# Editing a minibinder against a ThiS family protein

The target is a ThiS family protein from Eubacteriaceae.

Target sequence: MPIEVKIELVGWLKRYSPEENPVIIELLFPETVDKVFIKAGIPTEEIGIMKAGENRLSPNHLISENIYIVAYPTILGG

Starting binder sequence: NRLVMFAINLERMMLEFKDNVEHAKALTENAIEEFEAELEKASKKEKREFRKELKKVRKRVEKTVKNKEVKKEYGKFFDEVEKLLKASQ

In silico complex, binder last:
Amino acid sequence: MPIEVKIELVGWLKRYSPEENPVIIELLFPETVDKVFIKAGIPTEEIGIMKAGENRLSPNHLISENIYIVAYPTILGG
Amino acid sequence: NRLVMFAINLERMMLEFKDNVEHAKALTENAIEEFEAELEKASKKEKREFRKELKKVRKRVEKTVKNKEVKKEYGKFFDEVEKLLKASQ
Repeated sequence: MPIEVKIELVGWLKRYSPEENPVIIELLFPETVDKVFIKAGIPTEEIGIMKAGENRLSPNHLISENIYIVAYPTILGG
Repeated sequence: NRLVMFAINLERMMLEFKDNVEHAKALTENAIEEFEAELEKASKKEKREFRKELKKVRKRVEKTVKNKEVKKEYGKFFDEVEKLLKASQ
């Protein structure tokens, strides 16, 4: 059963996926949030905060089930 | 001055999220952390310039934002930033 990860890009992060938002990534195995963002082509240094519902996710949070993530940019950038 | 740039970028995002409480809350949560990190590095001159800019930003944001919950969230953020600035003096 593949794990479905949806990543909603907010603000100027939208430029990293102009034709698909949320970005959909399927995982065959559990993976950490940071690795999934790398797979999605989103530069992690430009991300300020990642939220799943009301929970803030750390970059090393292990994704082991379907999840919807909202990614917000840093204020100062890079 | 990185703090002045922070204030300018923050205002832009606050106005972008003025009608979305969830986005506004995430913004202020993120902004307080970035502010604390930048404040630790800032000179007295940079803090003085930032305080002047922050007052202008707060005035413009409070004039523009109409959503009650977003106003409350942004107000709490501005109050906390002013408190942190005072403590850093």

All structures and effects described here come from comparing computed models, not from measurement.

1. The first step is N30→L in binder helix 2, where the asparagine lies against target G48 and I49 and hydrogen-bonds to the backbone of target P73. The predicted interface after the edit is much more stable, and this design becomes the incumbent. Leucine gives up the hydrogen bond, keeps the other contacts and reaches target I75, while binder F17 gains contact with target Y72. This largely nonpolar patch probably suits a hydrocarbon better than an amide, which is costly to strip of water.

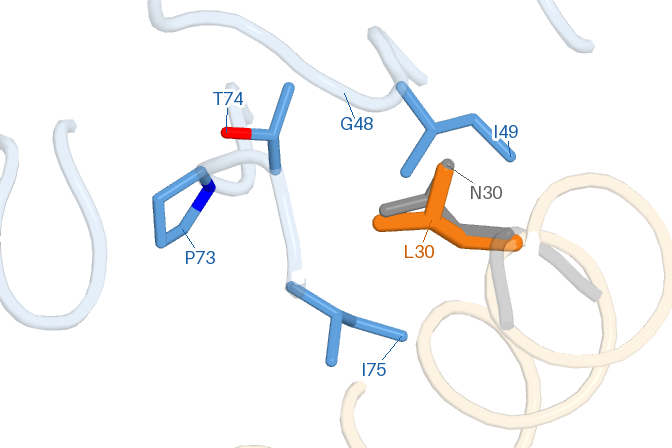
N30→L among target G48, I49, P73, T74 and I75, with the old side chain gray, the new one orange and target residues blue. Each close-up shows one of several predicted models, with close polar atoms joined by dashes; the text counts only contacts that most of the models share.

2. F6→M/L10→H alters helix 1, where both old residues touch target I75 and F6 also meets target L76. Benchmarked against the incumbent, the variant ranks lower for predicted binding and is dropped. The new residues keep those partners and binder E34 gains a hydrogen bond to target T74, but binder M13 and L27 lose target I75, and binder H23 loses target V10. A polar histidine may unsettle the nonpolar cluster, though removing the phenylalanine ring could also matter.

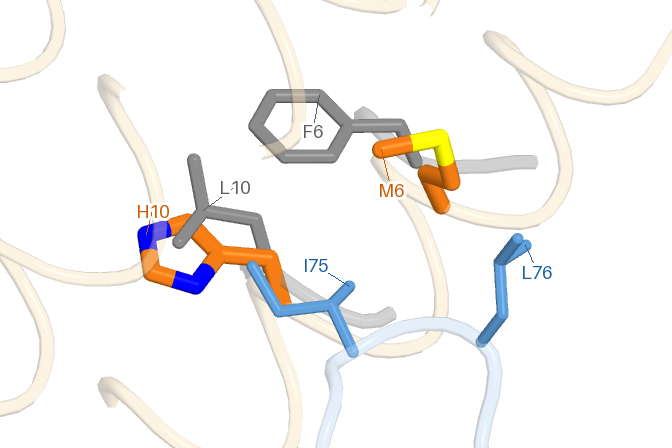
F6→M/L10→H beside target I75 and L76.

3. In E16→A/E29→D, the helix 1 residue E16 only grazes target G11, while E29 in helix 2 rests on target I49 and forms a salt bridge with target K51. Set against the incumbent, the variant has far inferior predicted binding. A16 has no lasting contact, and D29 loses the bridge and only brushes I49. Aspartate keeps the charge but is probably too short to deliver it, although the alanine may share the blame.

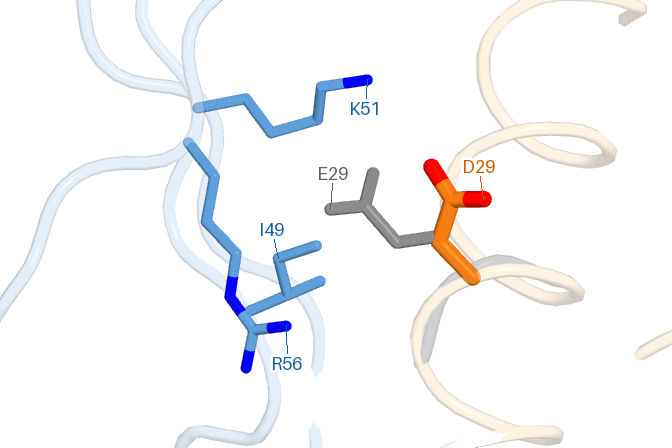
E29→D with target I49, K51 and R56.

4. R2→M/E38→A changes two neighbours of target L76: R2 in helix 1 skims it, and E38 in helix 2 lies against it. The edits make for an essentially unchanged binder in the model, so the incumbent stays. M2 now rests on L76, while A38 scarcely reaches it. One contact may replace the other, or neither may count for much.

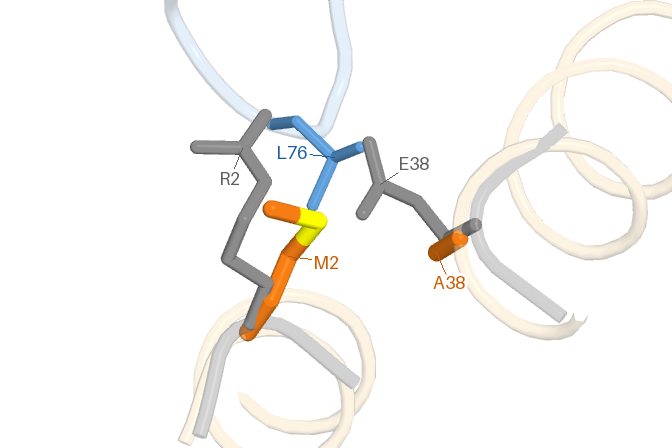
R2→M/E38→A near target L76.

5. L27→F/E33→D falls in helix 2, where L27 touches target I75 and E33 forms a salt bridge with target R56. The modelled interface after these edits is much less stable. Both interactions survive, but binder L10 loses I75 and binder E34 loses its hydrogen bond to the backbone of target L76. The larger ring may crowd its neighbours around I75, though its effect cannot be separated from that of the shorter acid.

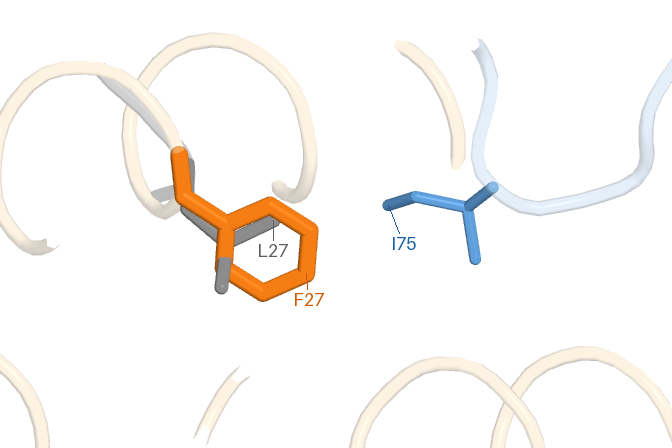
L27→F next to target I75.

6. F6→R/M13→Y replaces two helix 1 residues, F6 against target I75 and L76, and M13 against target P73 and I75. Compared with the incumbent, the variant ranks far lower for predicted binding. R6 touches L76 and hydrogen-bonds to its backbone, and Y13 keeps P73, but both lose I75, and binder N9 no longer sits snugly against it. The new hydrogen bond apparently cannot repay the loss of cover over that isoleucine.

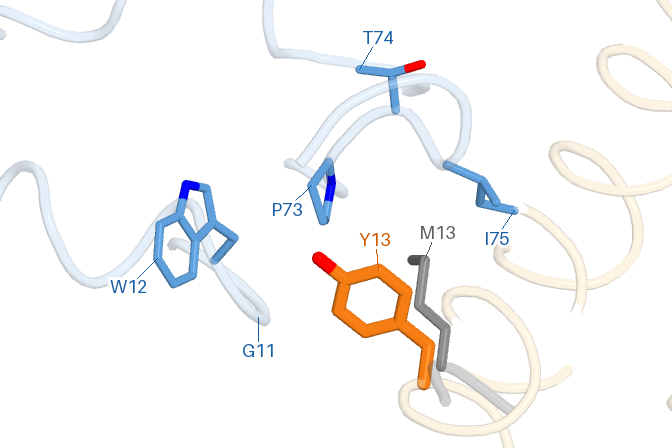
M13→Y with target G11, W12, P73, T74 and I75.

7. A37→R puts a long, charged side chain at a helix 2 position that has no consistent contact with the target. Set against the incumbent, the variant is indistinguishable in predicted binding and is not kept. The arginine finds no stable partner either, which probably explains why the added size and charge matter so little.

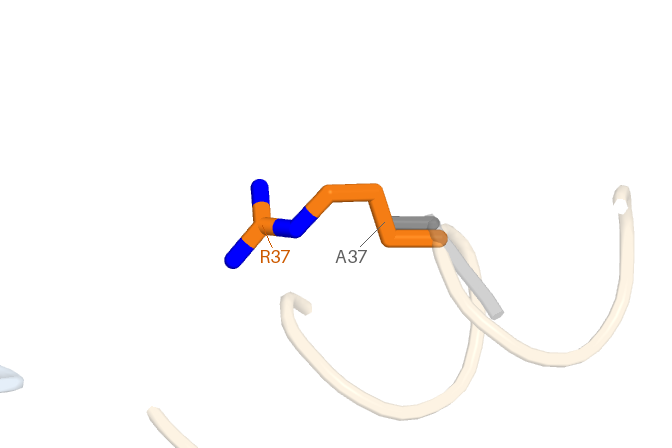
A37→R, with no target residue near enough to be drawn.

8. In F17→Y/A31→N, F17 in helix 1 sits against target V10 and Y72, and A31 in helix 2 just reaches target I75. The pair makes for a much worse binder in the prediction. Y17 loses Y72, and N31 makes only glancing contacts. Binder E34 settles against target L76 but loses its hydrogen bond to the I75 backbone, and the links from binder H23 and E33 to target Y72 and R56, a hydrogen bond and a salt bridge, also break. Either added polar group may be disturbing a close nonpolar fit.

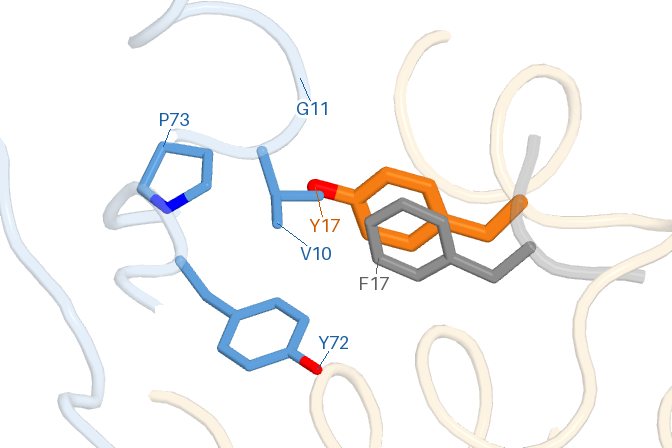
F17→Y with target V10, G11, Y72 and P73.

9. N9→D/L27→E changes a residue in each of helices 1 and 2. Both touch target I75, and N9 also hydrogen-bonds to its backbone. The resulting interface is predicted to be much less stable. D9 touches target I75 and L76 but bonds to the backbone of target G77 instead, and E27 hardly reaches I75. Binder R12 and L30 gain contacts, while target Y72 loses its contact with binder F17 and its hydrogen bond to binder H23. Placing acids beside a nonpolar side chain is the likely cost.

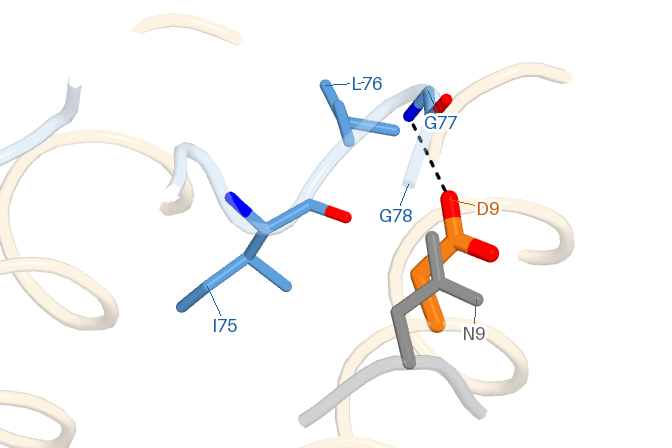
N9→D with target I75, L76, G77 and G78.

10. M13→L/H23→K replaces a helix 1 methionine touching target P73 and I75, and a helix 2 histidine that touches target V10 and Y72 and hydrogen-bonds to the latter. Benchmarked against the incumbent, the variant ranks higher for predicted binding, and both edits are carried forward. K23 stays against Y72 and forms a salt bridge with target E8. L13 keeps P73 and trades I75 for target W12, which binder N9 and R12 now also touch, and binder E16 bonds to the backbone of target G11. The gain could come from the charge pair, the fit around W12, or both.

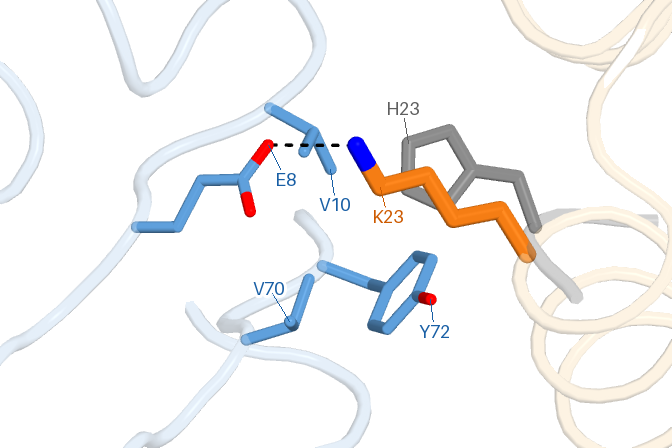
H23→K with target E8, V10, V70 and Y72.

11. R12→K/K23→T alters the helix 1 arginine lying on target W12 and the lysine that meets target E8 and Y72. Set against the new incumbent, the variant has far inferior computed binding. K12 makes no sustained contact, T23 keeps Y72 without the salt bridge, and binder A26 loses target K51. The missing charge pair is a plausible cause, but this step cannot separate it from the lost tryptophan contact.

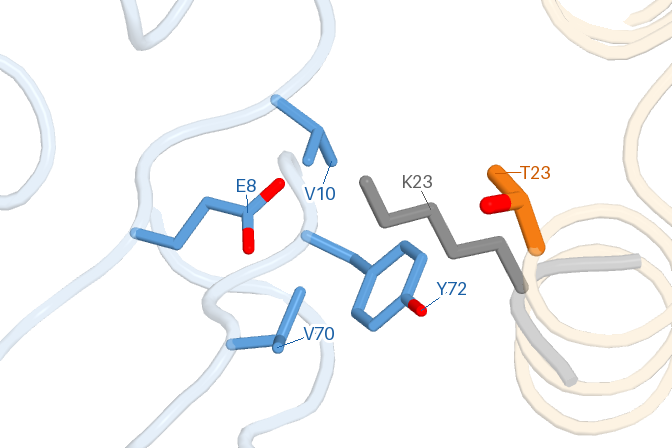
K23→T with target E8, V10, V70 and Y72.

12. K23→A, made alone, trims the same partner of target E8 and Y72 to a methyl group. The edit is predicted to make for a much worse binder. Alanine still touches Y72, but the salt bridge is gone and binder R12 loses target W12. Simple contact with Y72 seems insufficient here without a polar group that can reach a partner.

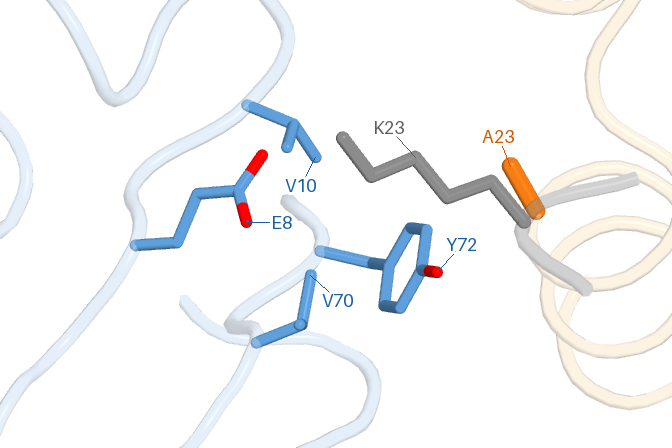
K23→A with target E8, V10, V70 and Y72.

13. R12→V/E22→Y replaces the arginine on target W12 and a helix 2 glutamate that lightly brushes target G53, E54 and Y72. The modelled interface is about as stable as before, and the incumbent stands. V12 keeps the W12 contact and Y22 leans on E54. Arginine therefore seems replaceable at position 12, unless a gain from the tyrosine hides a loss.

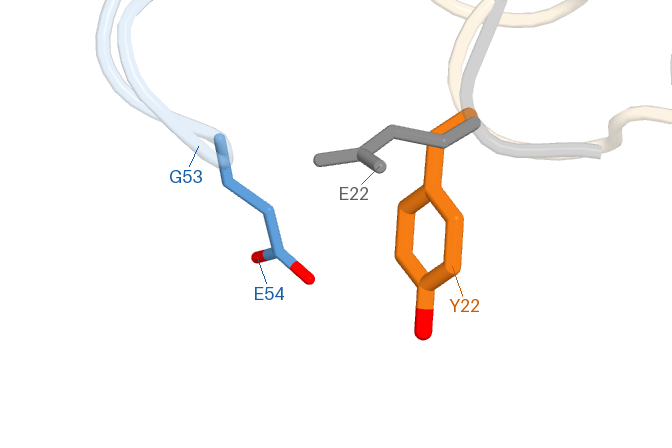
E22→Y beside target G53 and E54.

14. F6→I/R12→M changes the helix 1 ring that meets target I75 and L76, along with the arginine on target W12. Compared with the incumbent, the variant ranks lower for predicted binding. Both new residues keep the same partners, so the contacts do not explain the drop. A β-branched isoleucine may fill the space or suit the helix less well than phenylalanine, but neither edit is tested alone.

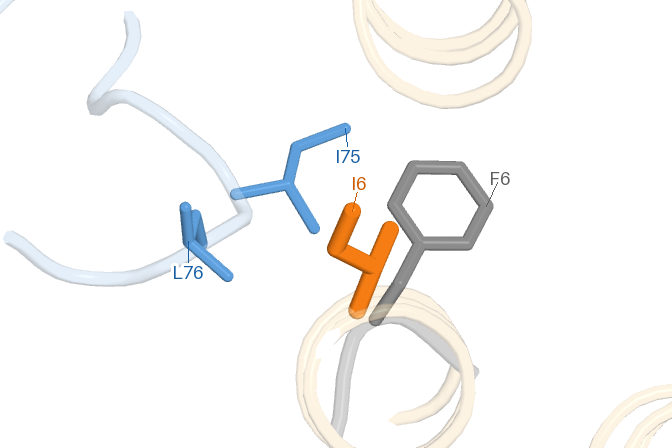
F6→I beside target I75 and L76.

15. E22→T shortens and neutralises the helix 2 residue at the fringe of target G53, E54 and Y72. Set against the incumbent, the variant is indistinguishable in computed binding and is not adopted. Threonine retains only a faint contact with Y72. Together with step 13, this suggests that position 22 contributes little.

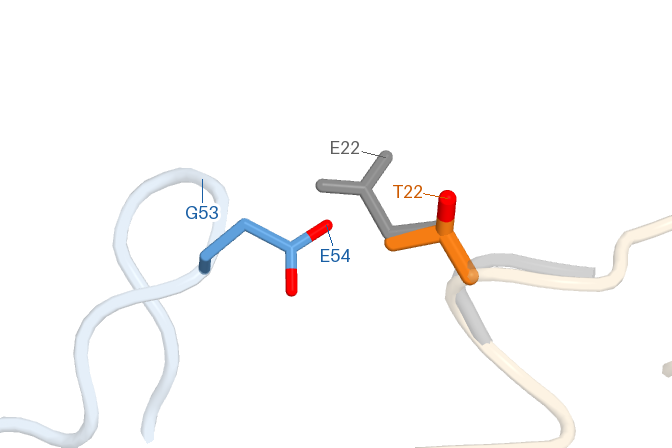
E22→T near target G53 and E54.

16. In F17→D/E34→Q, the helix 1 ring covers target V10 and Y72, while E34 in helix 2 touches target T74 and I75 and hydrogen-bonds to the backbone of target I75 and L76. The edits make for a worse binder in the model. D17 has no firm contact, and Q34 keeps only T74 and the bond to I75. Binder R2 gains L76, but binder L27 loses I75 and binder E22 nears the like-charged target E54. Lost nonpolar cover and reduced backbone bonding may both contribute.

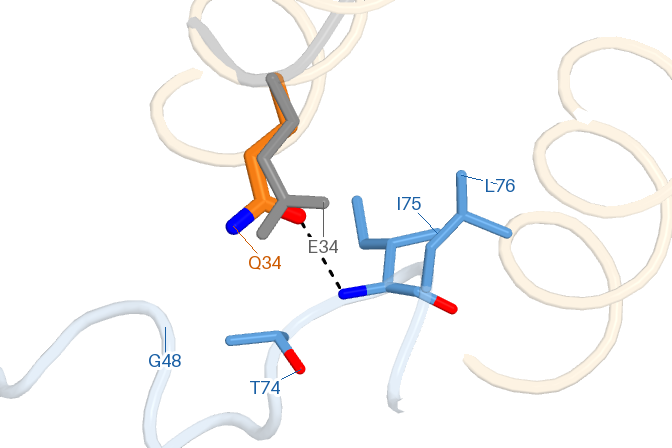
E34→Q with target G48, T74, I75 and L76.

17. K23→E reverses the charge of the helix 2 residue that pairs with target E8 and lies along target Y72. The predicted interface after the edit is much less stable. Glutamate keeps the Y72 contact but puts a negative charge close to E8, and binder A26 loses target K51. Repulsion may add to the damage, but threonine and alanine also fare badly here, which points to the lost salt bridge as the shared cause.

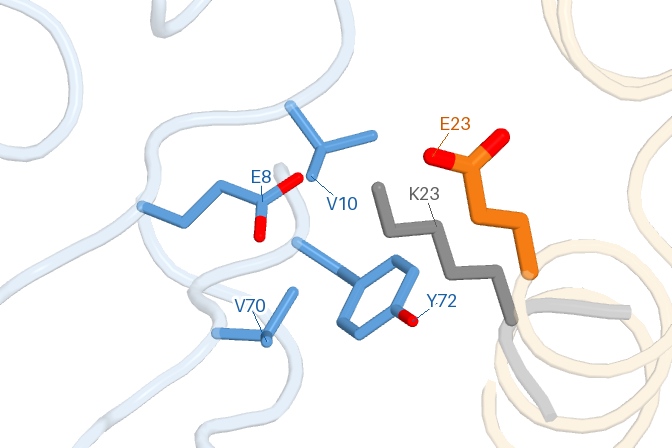
K23→E with target E8, V10, V70 and Y72.

The best design overall is the incumbent from step 10, which carries M13→L/H23→K/N30→L. Its predicted binding is far better than that of the starting design, and its interface is modelled with confidence.

Final binder sequence: NRLVMFAINLERLMLEFKDNVEKAKALTELAIEEFEAELEKASKKEKREFRKELKKVRKRVEKTVKNKEVKKEYGKFFDEVEKLLKASQ

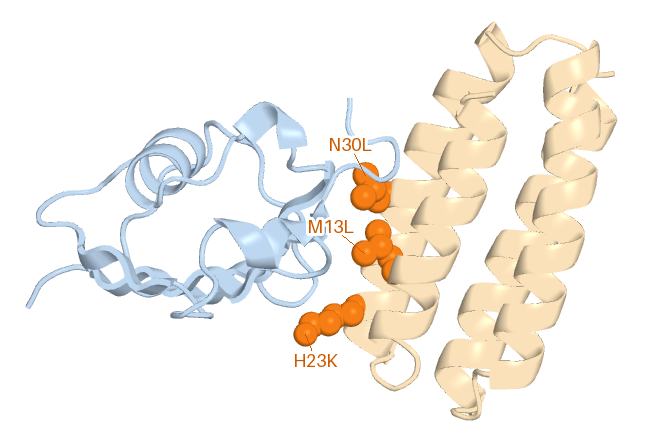
The whole final complex, with the target pale blue, the binder pale orange and the side chains of M13→L/H23→K/N30→L as orange spheres.

The predictions favor a binder that surrounds target I75 with nonpolar side chains, here F6, L10, L27 and L30. Leucine at position 30, which also covers target G48 and I49, is the one edit shown to help on its own. Binder L13 and F17 extend this surface over target W12, P73, V10 and Y72, while binder N9 and E34 hydrogen-bond to the backbone of the I75 loop.

Around that centre, the models favor long side chains of complementary charge. Binder K23 opposite target E8 has the clearest support, while the case for glutamates at binder positions 29 and 33, facing target K51 and R56, rests on paired edits. Binder positions 2, 22, 37 and 38 appear tolerant. The changes to avoid, as far as the predictions go, are a small or acidic residue at position 23, shorter acids at the salt bridges, and polar groups or extra bulk in the nonpolar cover over target I75, V10 and Y72.